# Minibinder mutations against 2-amino-4-hydroxy-6-hydroxymethyldihydropteridine diphosphokinase

The target was 2-amino-4-hydroxy-6-hydroxymethyldihydropteridine diphosphokinase.

Target sequence: MPFSHDQIPPMENDTPKAHQVFLALGTNLGERKQNLEAALHQLSKNIEIKQVSSIYETEPVGYADQPNFFNLVCSGQTMLPVDKLHQETQKIEQQLGRQPSFRNGPRLIDIDILFYDQAYIERATLIIPHPRLHERAFVLAPLAEIAPDYLHPTLGKSARELLDTVNVQGFFVSIPNHRAAC

Starting minibinder: SKEVRDAERLVKTAETEFNKLNPKNQKRFKQILKDLKKEFKSHKKTKASKSAFIKLNKKLFLFVVDLLPTAIAE

Computed backbone of the complex, before any changes:
């Protein structure tokens, strides 16, 4: 059925809105700073990155003998729906060489979505805000660096207030070269 | 000891950015260093002495986190 271009009336739509997002990146294998920079580069294809924290060096969690982690948090804006953003983070982890490893073994890169606007989201493989972030110095310190006053949507406490409640022993800013290219 | 090594790393981080600190924050840093030196001189392997040193280390860590946005943005 042929249509003339001039016969379809224009549609009024709400302008799509960018979503504010925070992501935590972690790596303890290989060239750790380069892994973070590669992940930020890939993320930047779908996220307008606004802020990137310093790189923090942390002792590994648990009793496994592992190299120290490099961790950072970044913030930005995305047009992606949350499920597409989650798929993108998983794709980037795979592309940068996320390999099967022993439980709690070395990893190439981990990317976690901390916040997606002020939303609470609970799915089988995705919970936002991240369910453990308020217990983790390696998330809270870089988060409080770039967004000290950001409120946790369900706890009602700022990133700085949450950081005040956790143990920071064995946790440091990585120096020199603590900046990752953004 | 671990708490002493941790303090040394945190002090090095803050010293790297010292010249960018305003006078109020330079004074705060010097006071933290004074308190650390006092605690180091009296440092013992007791639970109380270790706990006091760990509290100073957290104060220094939070101080470093607060100053980093200015230093890194430049």
């Amino acid at each position: 059925m042929p249509f003339s271009h001039d016969q379809i009336p224009p549609m009024e739509n709400d302008t799509p809105k960018a979503h504010q997002v925070f992501l935590a990146l972690g790596t303890n294998l290989g060239e750790r700073k380069q892994n973070l920079e590669a992940a930020l580069h890939q993320l930047s294809k779908n996220i307008e990155i606004k802020q990137v924290s310093s790189i923090y060096e942390t002792e590994p969690v648990g009793y496994a003998d592992q190299p120290n982690f490099f961790n950072l948090v970044c913030s930005g804006q995305t047009m992606l729906p949350v499920d597409k953003l989650h798929q993108e983070t998983q794709k980037i982890e795979q592309q940068l060489g996320r390999q099967p490893s022993f439980r709690n073994g070395p990893r190439l890169i981990d990317i976690d979505i901390l916040f997606y606007d002020q939303a609470y989201i609970e799915r089988a493989t995705l919970i936002i805000p991240h369910p453990r972030l308020h217990e983790r110095a390696f998330v809270l310190a870089p988060l409080a660096e770039i967004a000290p006053d950001y409120l946790h949507p369900t706890l009602g406490k700022s990133a700085r207030e949450l950081l005040d409640t956790v143990n920071v022993q064995g946790f440091f800013v990585s120096i020199p070269n603590h900046r990752a290219a953004c | 000891s671990k708490e002493v090594r941790d303090a040394e790393r945190l002090v090095k981080t803050a010293e790297t950015e010292f010249n960018k600190l305003n006078p109020k924050n330079q004074k705060r840093f010097k006071q933290i260093l004074k308190d650390l030196k006092k605690e180091f001189k009296s440092h013992k392997k007791t639970k109380a002495s270790k706990s006091a040193f760990i509290k100073l280390n957290k104060k220094l860590f939070l101080f470093v986190v607060d100053l980093l946005p200015t230093a890194i943005a430049e």

All structures and outcomes here were computed rather than measured, so read each effect on binding as a prediction.

## Candidate 1: F61N

Binder F61, on helix 3, sat among target residues Y56, A141, V168 and F171. The model said F61N greatly weakened the interface relative to the starting design, which remained the parent. The candidate could not be placed reliably on the target. A small polar amide was probably a poor substitute for an aromatic ring in such hydrophobic surroundings.

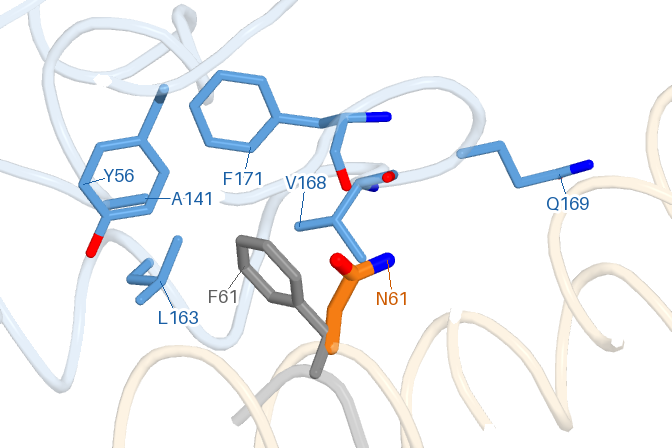
F61N laid onto the parent's pose, with the old side chain gray, the new one orange and target residues, including Y56, A141, V168 and F171, blue. Throughout, dashed lines are the polar contacts of just the one model drawn; a bond that most other predictions lack is treated as absent in the text.

## Candidate 2: K58W/V65N

On binder helix 3, K58 hydrogen-bonded to the target backbone at D164 and V166 and leaned against D164 and V168, while V65 rested on target A144 and E145. K58W/V65N was marked as probably a much worse binder.

No dependable binding mode emerged. Tryptophan may have been too bulky to reproduce the backbone bonds, and asparagine may have spoiled a nonpolar contact, but the two effects could not be separated.

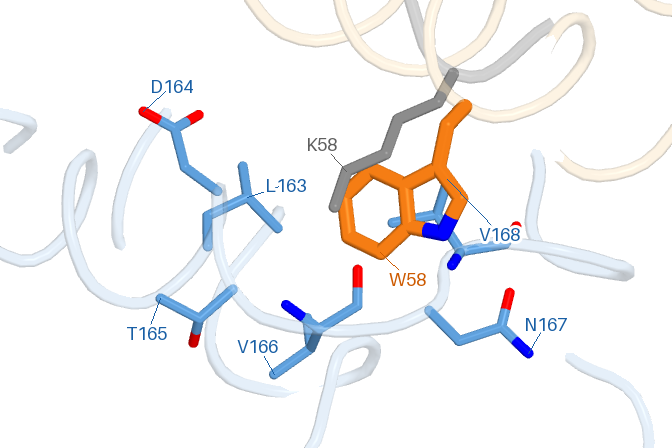
K58W overlaid on the parent's pose, beside target D164, V166 and V168.

## Candidate 3: R9Y

R9, on binder helix 1, formed a salt bridge with target E57 and lay against F172. R9Y was predicted to be unfavorable for binding. Its contacts were uncertain, but tyrosine has neither the charge nor the flexibility of arginine, and either could have mattered beside an acidic residue.

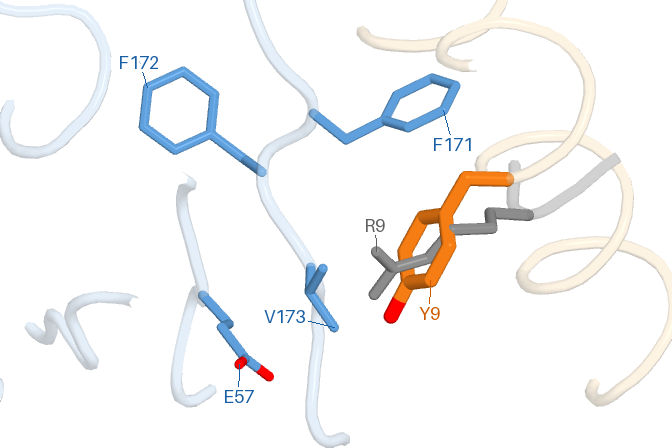
R9Y with target E57, F171, F172 and V173.

## Candidate 4: A71L

A71, near the end of binder helix 3, only grazed target R179. With A71L introduced, the computed verdict was impaired binding. There was no trustworthy pose to inspect, and alanine's marginal contact did not explain the loss.

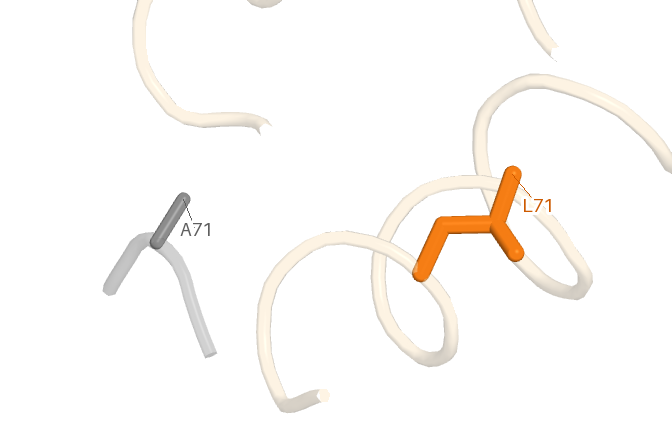
A71L laid onto the parent's pose, with no target residue near enough to draw.

## Candidate 5: E17D/I54L

Binder E17, on helix 1, brushed target H178, and binder I54, on helix 3, rested against target Q169. For E17D/I54L, the prediction was weaker affinity.

The binder's placement was unresolved. Both mutations look conservative, but aspartate is shorter and less helix-friendly than glutamate, and leucine branches differently from isoleucine. Either could have been responsible.

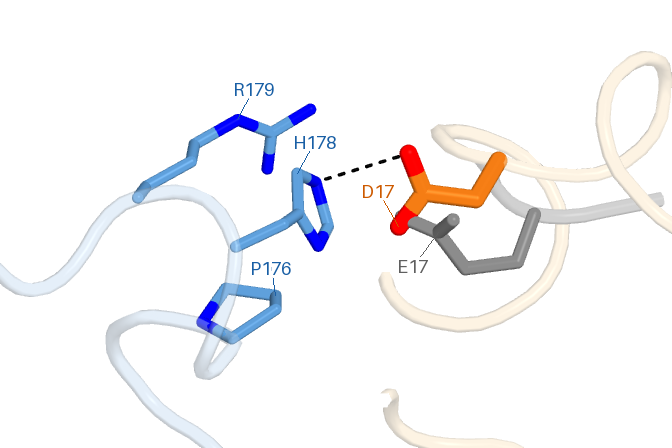
E17D near target P176, H178 and R179.

## Candidate 6: K58L

K58L changed only the binder lysine that reached the target backbone at D164 and V166. According to the model, it weakened the interface severely, and no convincing complex was found.

Leucine keeps a hydrocarbon surface that might meet target V168, but its side chain cannot donate hydrogen bonds. That suggested the polar tip of lysine was the important part.

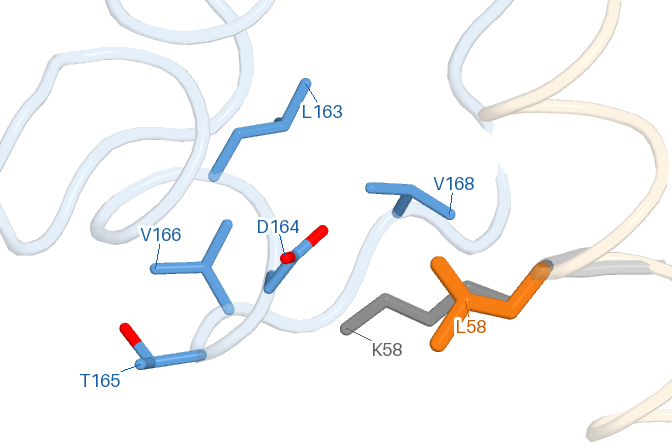
K58L placed on the parent's pose, alongside target D164, V166 and V168.

## Candidate 7: F61P

F61P replaced the binder ring that nestled among target Y56, A141, V168 and F171. It came out as highly unfavorable for predicted binding, without a reliable pose. Proline probably left that hydrophobic site unfilled, as asparagine would have, and may also have distorted helix 3.

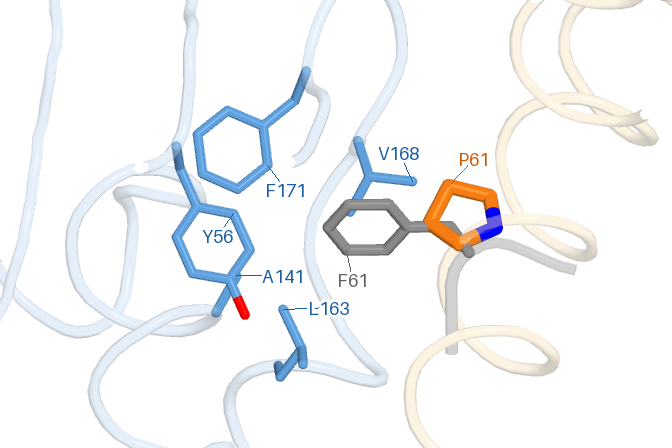
F61P overlaid on the parent's pose, among target Y56, A141, V168 and F171.

## Candidate 8: T13V/D66I

Binder T13, on helix 1, touched target V173 and I175, while binder D66, on helix 3, made a salt bridge with target R160. Once T13V/D66I went in, modeled binding was impaired.

The new contacts could not be assigned. Valine is close to threonine in shape, so losing the charge opposite R160 seemed the likelier cause, though neither mutation was tested alone.

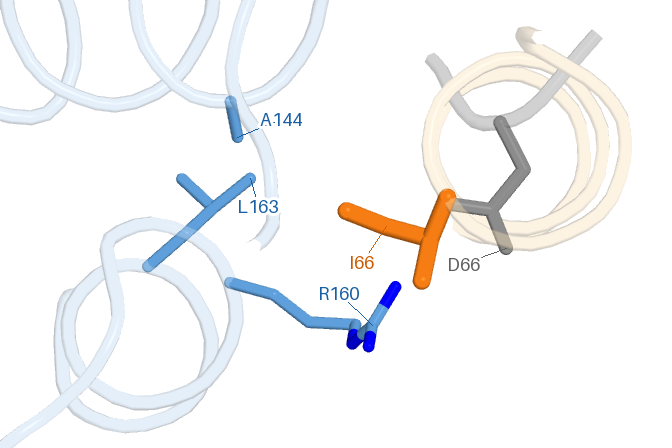
D66I with target A144, R160 and L163.

## Candidate 9: L62G/I72R

On binder helix 3, L62 contacted target L163 and I72 lay along target R179. The forecast for L62G/I72R was a steep drop in affinity.

The model settled on no clear arrangement. Glycine removes a hydrophobic side chain and tends to loosen helices, while arginine could have been repelled by R179. Either or both may have contributed.

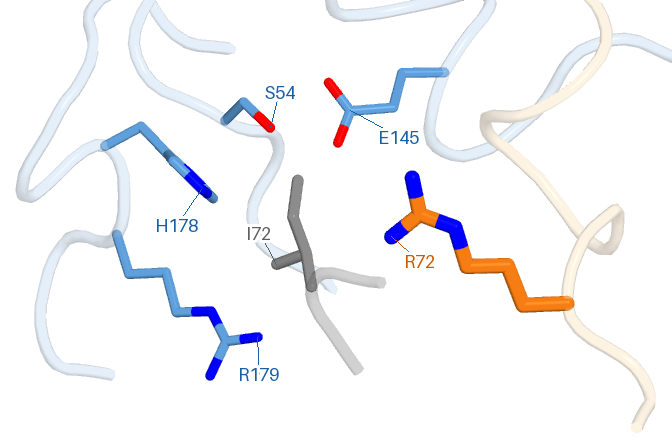
I72R laid onto the parent's pose, near target S54, E145, H178 and R179.

## Candidate 10: V65S/L68F

Binder V65 met target A144 and E145, and L68, a turn further along helix 3, met target E145 and V173. The model indicated that V65S/L68F left the interface far weaker.

With the geometry in doubt, the cause stayed open. Serine may have offered too little nonpolar surface, or phenylalanine may have needed more room than was available.

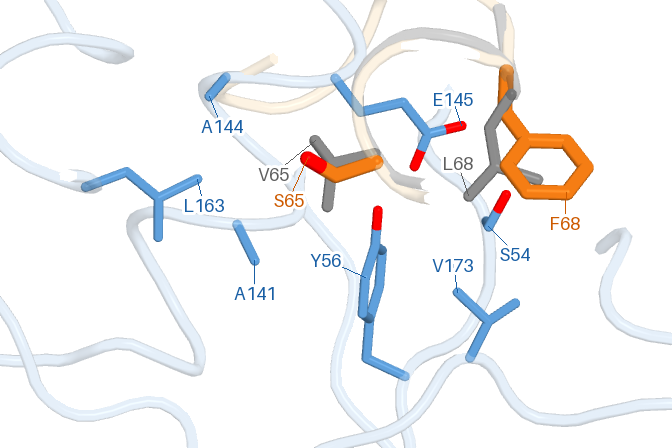
V65S and L68F on the parent's pose, with target Y56, A144, E145 and V173.

## Candidate 11: R9W/I72H

Binder R9 paired with target E57 and touched F172, while binder I72 contacted target R179. R9W/I72H was rated a probably worse binder, and its position on the target was uncertain. The result echoed R9Y, consistent with an aromatic ring being a poor replacement for the flexible cation, although histidine could have shared the blame.

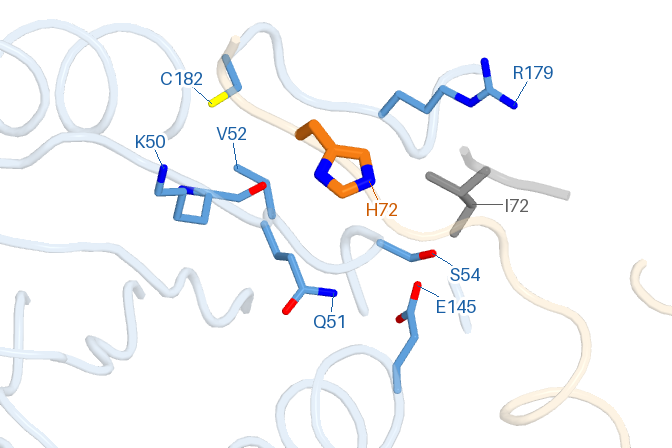
I72H overlaid on the parent's pose, near target Q51, V52, E145 and R179.

## Candidate 12: P69A

P69 sat within binder helix 3, against target E145. P69A was computed to be favorable for binding and became the new parent.

Alanine kept the E145 contact. Elsewhere, binder V65 gained target L163 and binder I72 gained target I146, while K58 stopped leaning on target D164 but kept its backbone bonds. Alanine restores the backbone NH that proline lacks, so a more regular helix may have seated its neighbors better.

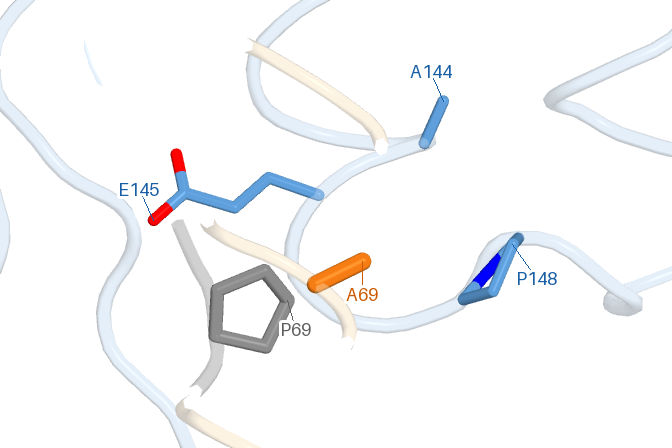
P69A beside target A144, E145 and P148.

## Candidate 13: L68N

In the P69A parent, binder L68 lay against target E145 and V173. When L68N was introduced, the predicted verdict was a large improvement, and the mutation was carried forward.

Asparagine still touched E145 but no longer reached V173. Binder V65 also lost E145, while binder I54 gained a backbone hydrogen bond to target Q169. A smaller polar residue may have suited the acidic neighbor and let the helix shift, but these contacts did not really explain so large a gain.

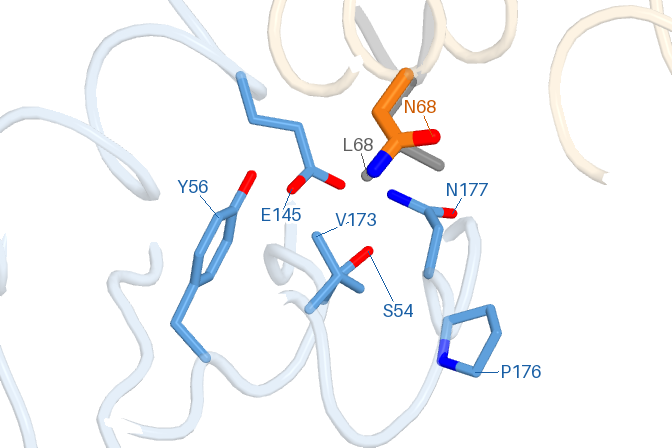
L68N with target S54, Y56, E145 and V173.

## Candidate 14: I72L

In the L68N/P69A parent, binder I72 rested on target E145 and I146. As for I72L, it left predicted affinity about where it was and was not kept. Leucine retained I146 and exchanged E145 for target Q51, apparently an even trade between side chains of similar size and chemistry.

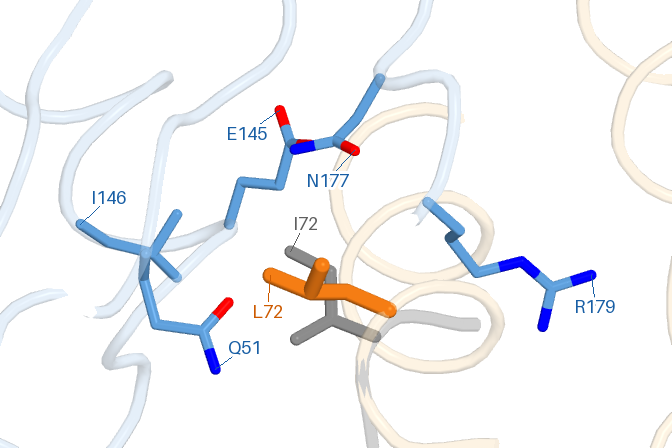
I72L near target Q51, E145 and I146.

## Candidate 15: V65L

Binder V65 now fitted against target Y56, A144 and L163. The model said V65L weakened the interface sharply.

Leucine touched target A141, A144 and E145 instead, and binder I72 lost its contact with target I146. Since the position stayed hydrophobic, shape was the likely problem: the longer side chain may have nudged the helix out of its seat.

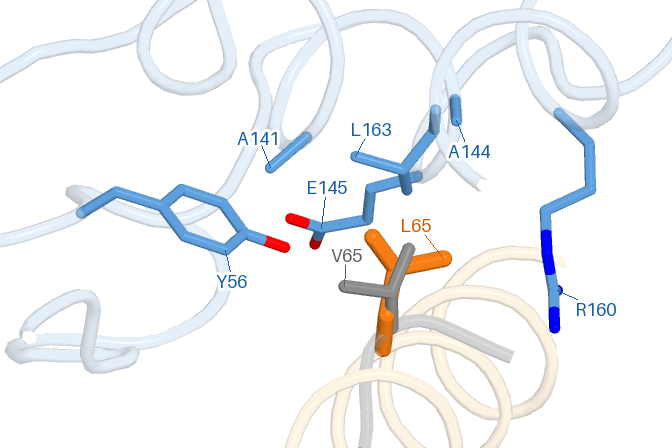
V65L among target Y56, A141, A144, E145 and L163.

## Candidate 16: N68L/I72Q

Binder N68 touched target E145, and binder I72 touched E145 and I146. N68L/I72Q was assessed as probably a better binder and became the parent.

L68 regained target V173. Q72 lay against target E145 and hydrogen-bonded both to it and to the backbone of target V52, while binder V65 lost target Y56. The new bonds offered a plausible reason for the gain, particularly as leucine at 68 had earlier done much worse than asparagine. Still, I72Q was never tested alone, so the credit belonged to the pair.

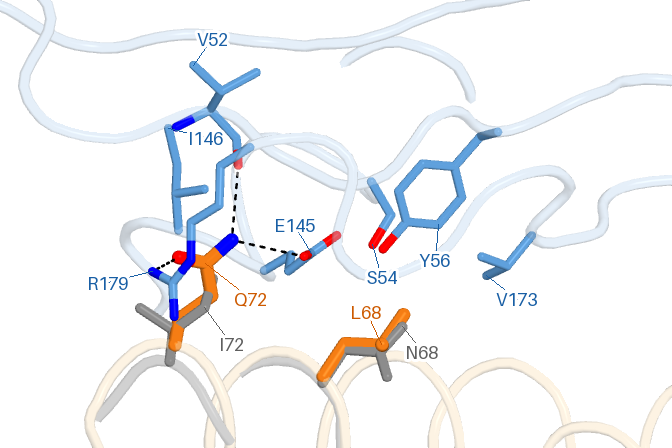
N68L and I72Q with target V52, E145, I146 and V173.

## Candidate 17: I54V

Binder I54 contacted target Q169 and made a backbone hydrogen bond to it. I54V was roughly neutral for modeled binding, so the parent stayed. Valine kept the contact without the hydrogen bond, suggesting that a smaller beta-branched residue sufficed and that this bond contributed little.

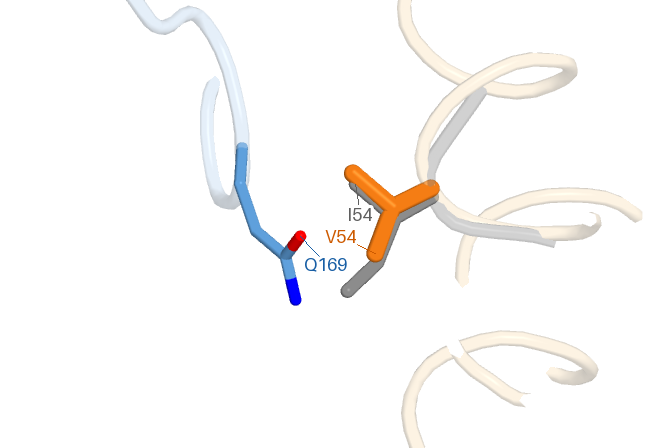
I54V beside target Q169.

## Candidate 18: R9K/K58Q

Binder R9 engaged target E57 and F172, while binder K58 bonded to the target backbone at D164 and V166 and touched V168. With R9K/K58Q in place, the computed verdict was essentially no change, and the pair was not carried forward.

K9 kept F172 but lost the salt bridge, and binder L62 lost a contact with target R160. Q58 stayed against V168 and hydrogen-bonded to the backbone of V166 and V168, as well as to target Q169. Unlike leucine, glutamine could apparently take over lysine's job at this loop. Either the E57 bridge was dispensable or the new bonds offset its loss.

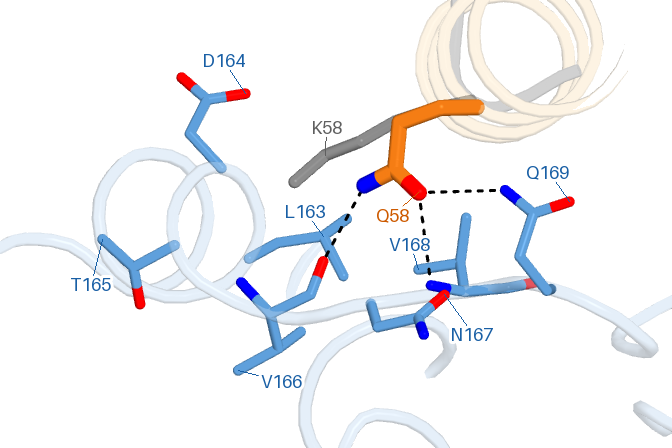
K58Q alongside target D164, V166, V168 and Q169.

## The final design and what the target wants

The best design was candidate 16, predicted to bind far better than the start. Because position 68 had returned to leucine, its net mutations were P69A/I72Q.

Final sequence: SKEVRDAERLVKTAETEFNKLNPKNQKRFKQILKDLKKEFKSHKKTKASKSAFIKLNKKLFLFVVDLLATAQAE

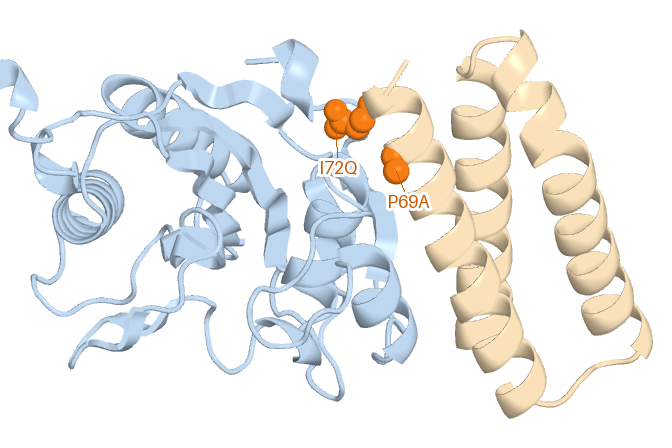
The whole final complex, with the target pale blue, the binder pale orange and the side chains that differ from the start shown as orange spheres.

The predictions favored an interface carried mainly by binder helix 3. At its center, aromatic F61 met target Y56, A141, V168, F171 and F172, compact V65 met A144 and L163, and L62 lay against R160 and L163. Around that core, they favored a long, flexible hydrogen-bond donor at binder position 58 for the target backbone near V166, and alanine over proline at 69. Glutamine at 72, reaching target V52 and E145, did well together with L68. Asparagine was strongly preferred at 68 when 72 was isoleucine, and N68 with Q72 remained untested.

In the supporting positions, the best models kept acidic D66 opposite target R160 and isoleucine or valine at 54 against target Q169. On binder helix 1, K2 paired with target E59, while D6, R9 and L10 covered target F172, with a flexible cation the best-supported choice at 9.

The single mutations argued against asparagine or proline at 61, tyrosine at 9, and leucine at 58, 65 or 71. Less directly, the pairs cautioned against glycine at 62, polar residues at 65 and removing the charge at 66. Overall, the predictions favored a closely fitted hydrophobic center on a regular helix, flanked by side chains able to hydrogen-bond to the target's backbone.